# Nanobody variants against the UPF0102 protein Pan189_17250

The nanobody covered a surface of Pan189_17250, a UPF0102 protein from Planctomycetota, made up of a helix face, neighbouring strands and loops. All structures and outcomes here were model predictions, and experiments might show something different.

Target sequence: MLRGLVNRVFGNRGERAAARFLKARGLRIIARQYRSQLGEVDLIADDHGTIAFVEVKARRSWDKGHPAEAVTAAKRRQLTRIAISYLKQRNWLDRPSRFDVISVTWPEGAKRPQIDYYPNAFEPTGIDGMYS

Starting nanobody: QVQLVESGGALVQPGGSLRLSCAASGFIFGFSTMRWYRQAPGKEREWVAGIDTFRDKISYEDSVEGRFTISRDDARNTVYLQMNSLKPEDTAVYYCAARPYIRPAGSPDYWGQGTQVTVSS

Folding the sequences together gives this model.
Amino acid sequence: MLRGLVNRVFGNRGERAAARFLKARGLRIIARQYRSQLGEVDLIADDHGTIAFVEVKARRSWDKGHPAEAVTAAKRRQLTRIAISYLKQRNWLDRPSRFDVISVTWPEGAKRPQIDYYPNAFEPTGIDGMYS
Amino acid sequence: QVQLVESGGALVQPGGSLRLSCAASGFIFGFSTMRWYRQAPGKEREWVAGIDTFRDKISYEDSVEGRFTISRDDARNTVYLQMNSLKPEDTAVYYCAARPYIRPAGSPDYWGQGTQVTVSS
Repeated sequence: MLRGLVNRVFGNRGERAAARFLKARGLRIIARQYRSQLGEVDLIADDHGTIAFVEVKARRSWDKGHPAEAVTAAKRRQLTRIAISYLKQRNWLDRPSRFDVISVTWPEGAKRPQIDYYPNAFEPTGIDGMYS
Repeated sequence: QVQLVESGGALVQPGGSLRLSCAASGFIFGFSTMRWYRQAPGKEREWVAGIDTFRDKISYEDSVEGRFTISRDDARNTVYLQMNSLKPEDTAVYYCAARPYIRPAGSPDYWGQGTQVTVSS
């Protein structure tokens, strides 16, 4: 219970920091915490005509590992379905799109988070047997 | 590795019919737009027909509408082009193309190597 609440607070700070970072780089935030019956996307942004579906990983400084590799195959499949549904609803299937990962790390004693941005971090992922 | 392999091209007389096939692999077939193009000698490649694999959104170039039918078989990851009432003007190399829905800016479409259709001289 307590650990889950602390993680949600860190997640919200991380998502806000990621959104500010993307805006500073010229992206327009279209949606935050986009929810559908297929699941949730942390951020959706417009990068000069390309739609970016962004996964935000908020970590403390002792959480090691490459953040893009931490997005599981199951999560990649879920994000792929959400992204396609989102684009279809808006008639944006002809626009470029990609999956991004942002890692937000709060080093001990640091005033600002460290942000690592991985554009085009992973490919669309289907269920086994959908690739042929 | 993405592959698109067209087949079914042949020599036919005017008024005849052909069915082209495009077998696809190496990408999520159900989450893509599939299109047929053709290129006559000395001409620019032109779009012929398209099918949105997520639903039956189908479109045709004006000169083939009513004569050509695009369809798909999701179980075989194959797109078809049924060509009826063929005219000499339909003589061309026919290409299958795929555009997955999720692709970065600047990514090229996937293309097959083409199949020759010749409507008799």

Numbering runs sequentially along each chain, without an antibody scheme. The target's helix included Thr80, Ala83, Ile84 and Lys88. A loop bearing Leu93 to Pro96 led into a strand at Ser97 to Phe99, and another loop carried Glu123 to Asp128. Each mutant was made from, and compared with, the best nanobody so far, called the incumbent. All mutations were in the binder.

(1) Arginine in place of Tyr110, in CDR3, left predicted binding essentially unchanged. The pose shifted, but neither side chain made steady contact with the target. The starting design remained the incumbent.

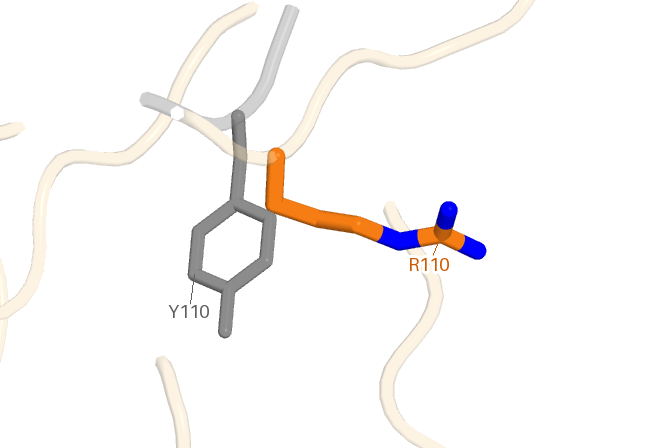
Arginine in place of Tyr110, with the old side chain gray and the new one orange; target residues, blue in other close-ups, were too distant to draw. Each close-up shows one of several predicted models, with close polar atoms joined by dashes; the text follows the consensus of the predictions, so the two can differ.

(2) Tryptophan in place of Arg35 (CDR1), with valine in place of Ile102 (CDR3), was predicted to bind far worse. Arg35 had no steady target contact, whereas Ile102 had nestled against the target's Ala83, Ile84, Phe99 and Pro124. The mutant could not be placed confidently. Valine may have underfilled that hydrophobic patch, but either mutation could have been responsible.

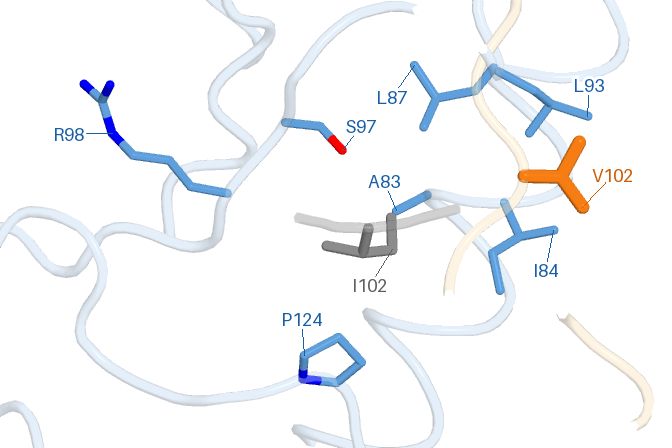
Valine in place of Ile102, with target residues including Ala83, Ile84 and Pro124.

(3) Valine in place of Ala105, in CDR3, was expected to reduce affinity greatly. Alanine had rested on the target's Pro96, and with valine no reliable pose emerged. There may have been room for only a small side chain.

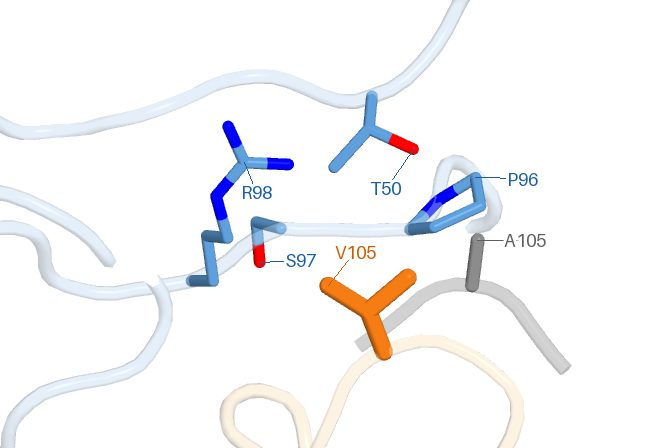
Valine in place of Ala105, with the target's Thr50, Pro96, Ser97 and Arg98.

(4) Lysine in place of Gly26, in CDR1, improved predicted binding. Glycine had made no steady contact, and lysine lay near the target's Arg77, a pairing of like charges that did not explain the gain. The benefit may have come from a shifted pose, in which binder Phe27 reached the target's Arg77, Pro124 and Thr125, although binder Phe54 stopped packing against target Lys88. This mutant became the incumbent.

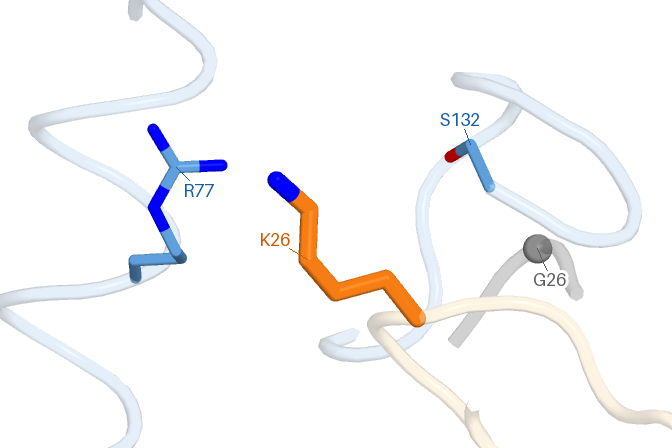
Lysine in place of Gly26, with the target's Arg77 and Ser132.

(5) With leucine in place of Phe31 (CDR1) and phenylalanine in place of Ile102, predicted binding was sharply reduced. Phe31 had covered the target's Arg77, Thr80, Arg81 and Ile84, while Ile102 had spanned helix, strand and Pro124. The new pose was uncertain. A ring at position 102 may have been too bulky, though the two effects could not be separated.

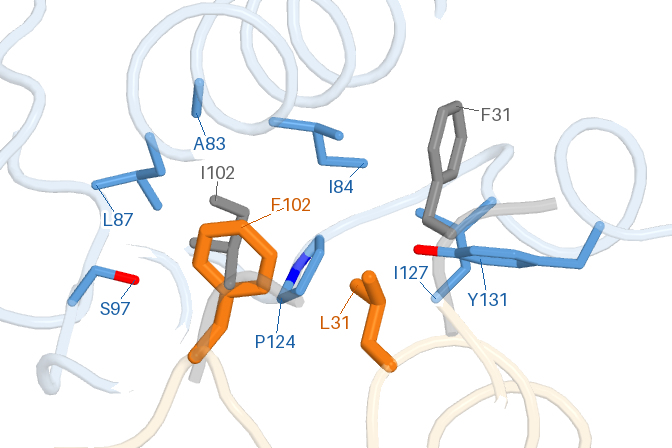
Phenylalanine in place of Ile102 and leucine in place of Phe31, with target residues including Ala83, Ile84 and Pro124.

(6) Lysine in place of Arg55, in CDR2, was predicted to bind much worse. Arginine had lain against the target's Leu93 and formed a salt bridge with Asp94; lysine gave no dependable pose. Since the charge was retained, arginine's reach and flat guanidinium group probably mattered.

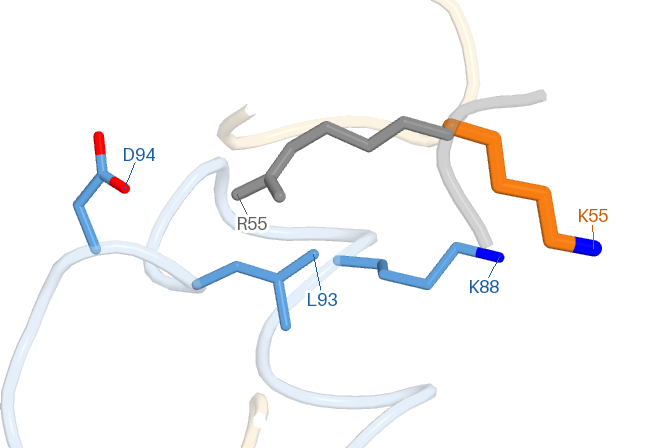
Lysine in place of Arg55, with the target's Lys88, Leu93 and Asp94.

(7) Isoleucine in place of Phe27, in CDR1, greatly reduced predicted binding. The ring had touched the target's Arg77, Pro124 and Thr125, but isoleucine held none of them, perhaps for lack of reach. As the pose moved, binder Ile28 also left target Thr125, and binder Tyr110 lost its hydrogen bond to target Glu123.

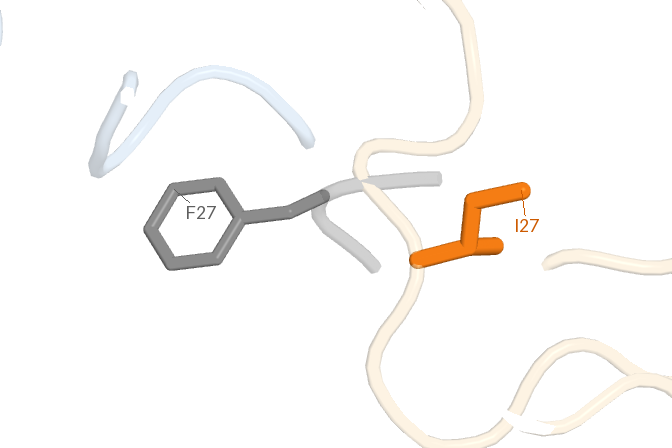
Isoleucine in place of Phe27, with no target residue near enough to draw.

(8) Leucine in place of Tyr110 was expected to reduce affinity. In this incumbent, tyrosine hydrogen-bonded to the target's Glu123 and leaned on Thr125. Leucine, whose side chain cannot hydrogen-bond, kept neither contact, a likely cause of the decline. The shifted binder regained packing at target Lys88 but lost some at Arg98, Pro124 and Thr125.

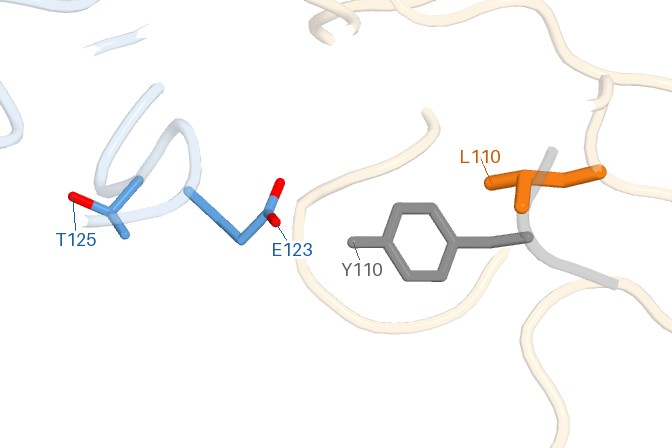
Leucine in place of Tyr110, with the target's Glu123 and Thr125.

(9) The mutant with arginine in place of both Phe54 (CDR2) and Tyr101 (CDR3) was predicted to bind far worse. Both rings had met the target's Ile84, and the tyrosine also touched Leu93. No trustworthy pose remained. Positive charges plausibly suited this greasy surface poorly, especially near target Lys88, but neither mutation was tried alone.

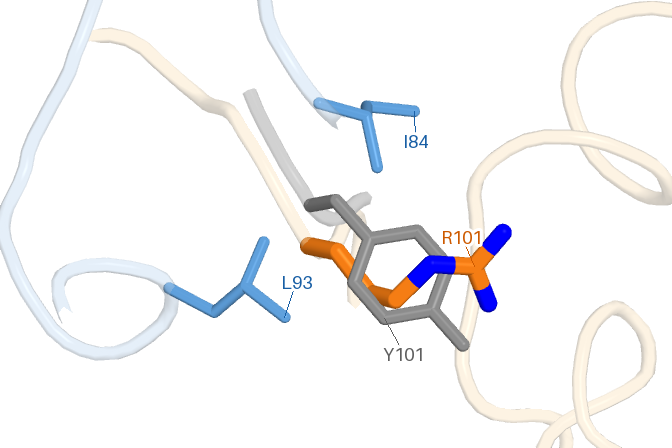
Arginine in place of Tyr101, with the target's Ile84 and Leu93.

(10) Isoleucine in place of Phe31 was expected to enhance affinity. It kept the target's Thr80 and Ile84 while exchanging Arg77 and Arg81 for Pro124, Thr125 and Met130, so the smaller, branched side chain apparently bridged helix and loop better. In the shifted pose, binder Phe27 traded its packing for a hydrogen bond between its backbone and that of target Gly126. The new incumbent carried Lys26 and Ile31.

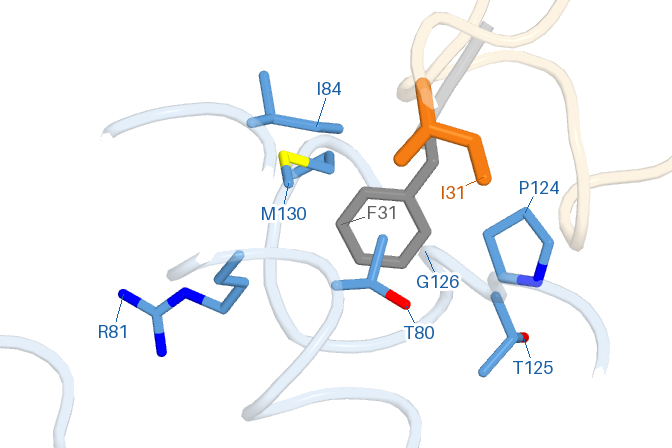
Isoleucine in place of Phe31, with target residues including Thr80, Ile84, Pro124 and Thr125.

(11) Leucine in place of Arg103, in CDR3, reduced predicted binding severely. Arginine had hydrogen-bonded through its backbone to the target's Ser97, and the mutant had no convincing pose. Leucine offers the same backbone groups, so these contacts did not explain the loss.

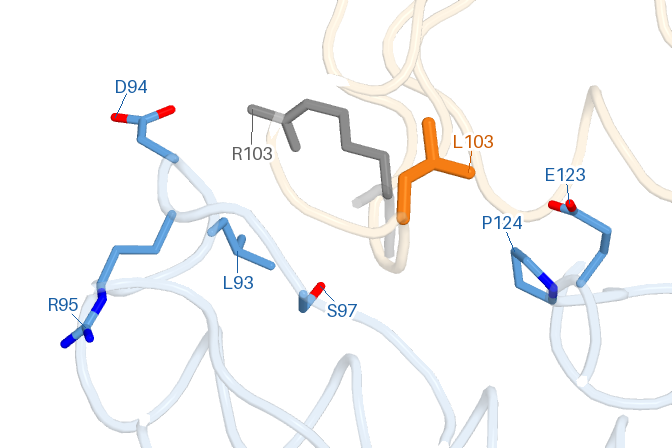
Leucine in place of Arg103, with target residues including Asp94, Arg95 and Ser97.

(12) With isoleucine in place of Phe54 and arginine in place of Tyr110, predicted binding was improved. Ile54 preserved the packing against the target's Ile84 and Lys88 and the backbone hydrogen bond to Lys88. Tyr110 had by now only grazed target Glu123, whereas Arg110 formed a salt bridge with it. Binder Ile31 also reached target Gly126. The bridge may have helped, but arginine alone had been neutral in the starting design, so neither mutation could be credited separately. Both were carried forward.

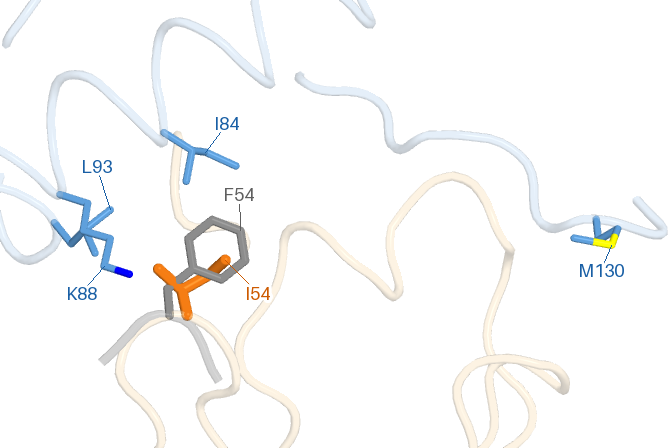
Isoleucine in place of Phe54, with the target's Ile84, Lys88, Leu93 and Met130.

(13) Leucine in place of Tyr101 was predicted to bind much worse. Like tyrosine, it touched the target's Ile84 and Leu93, but the pose moved. Despite some new packing elsewhere, binder Ile31 left target Thr80 and Ile84, and the backbone bond to target Gly126 broke. The ring may have helped orient the whole binder.

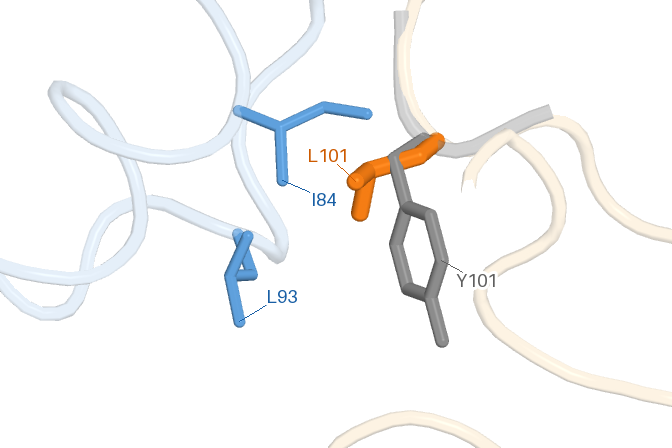
Leucine in place of Tyr101, with the target's Ile84 and Leu93.

(14) Tyrosine in place of Phe27 left predicted binding about the same. Packing against the target's Gly126 replaced the backbone hydrogen bond. Binder Ile102 gained target Thr80, while binder Ile31 lost Thr80 and Pro124. These exchanges seemingly balanced, and the incumbent stayed.

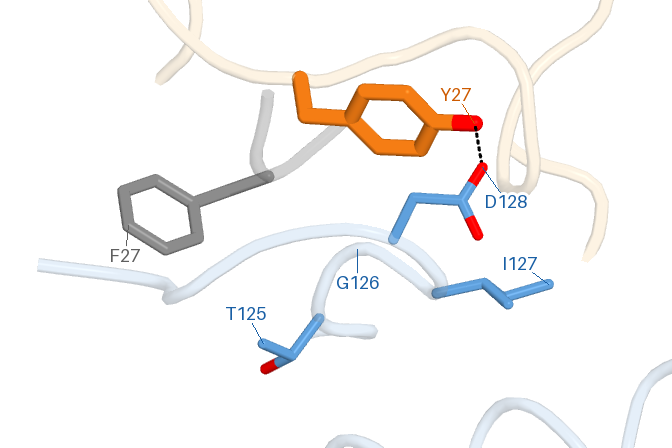
Tyrosine in place of Phe27, with the target's Thr125, Gly126, Ile127 and Asp128.

(15) Isoleucine in place of Pro100, in CDR3, was expected to reduce affinity steeply. Proline had only brushed the target's Pro124, yet the mutant could not be positioned reliably. Proline's rigidity, more than that slight contact, may have mattered by shaping CDR3.

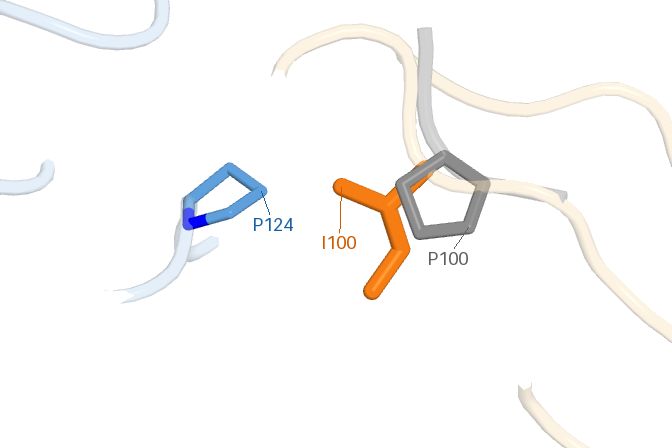
Isoleucine in place of Pro100, with the target's Pro124.

(16) With leucine in place of Ile102, predicted binding was greatly reduced. Leucine retained the target's Ala83, Ile84, Phe99 and Pro124 and added Thr80, but lost Ser97 and Arg98. The pose shifted, and CDR1 lost contacts with target Thr125 and Gly126. Because the side chains are isomers, the position of the branch probably mattered.

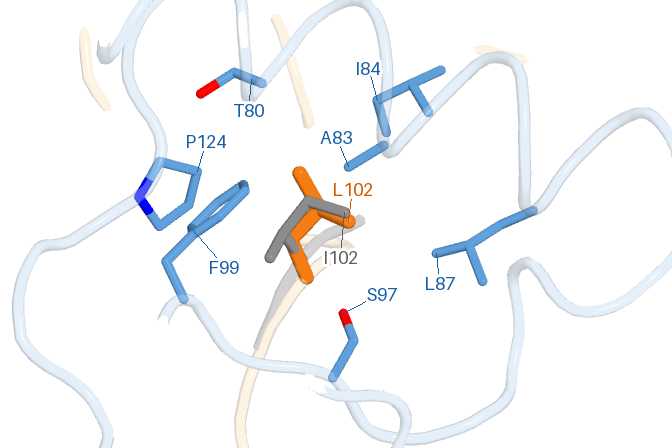
Leucine in place of Ile102, with target residues including Thr80, Ala83, Ile84 and Phe99.

The best design overall was mutant 12, which carried Lys26, Ile31, Ile54 and Arg110. It had a confidently modelled interface and was predicted to bind far better than the start.

Final nanobody: QVQLVESGGALVQPGGSLRLSCAASKFIFGISTMRWYRQAPGKEREWVAGIDTIRDKISYEDSVEGRFTISRDDARNTVYLQMNSLKPEDTAVYYCAARPYIRPAGSPDRWGQGTQVTVSS

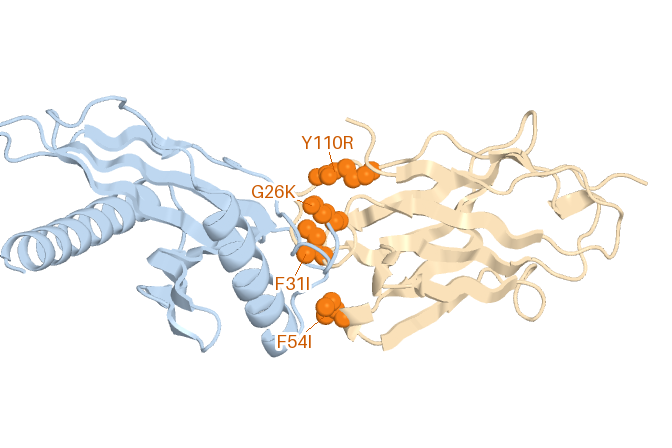
The final complex, with the target pale blue, the binder pale orange and side chains differing from the start as orange spheres.

The predictions favored closely fitted hydrophobic side chains around the target's Ile84. On the binder, these were Ile102 between helix and strand, Ile31 between helix and loop, Ile54 beside target Lys88, and aromatic Tyr101 against target Leu93. Around them, the favored design paired Arg55 and Arg110 with the target's Asp94 and Glu123, and bonded the backbones of Arg103 and Phe27 to the target's Ser97 and Gly126. The predictions also preferred small alanine at binder position 105, proline at 100, an aromatic ring at 27 and, for unclear reasons, lysine at 26. They argued against charging positions 54 and 101 together, placing leucine at 101, 103 or 110, and assuming that similar residues were interchangeable: lysine at 55, leucine at 102 and valine at 105 each greatly reduced predicted binding.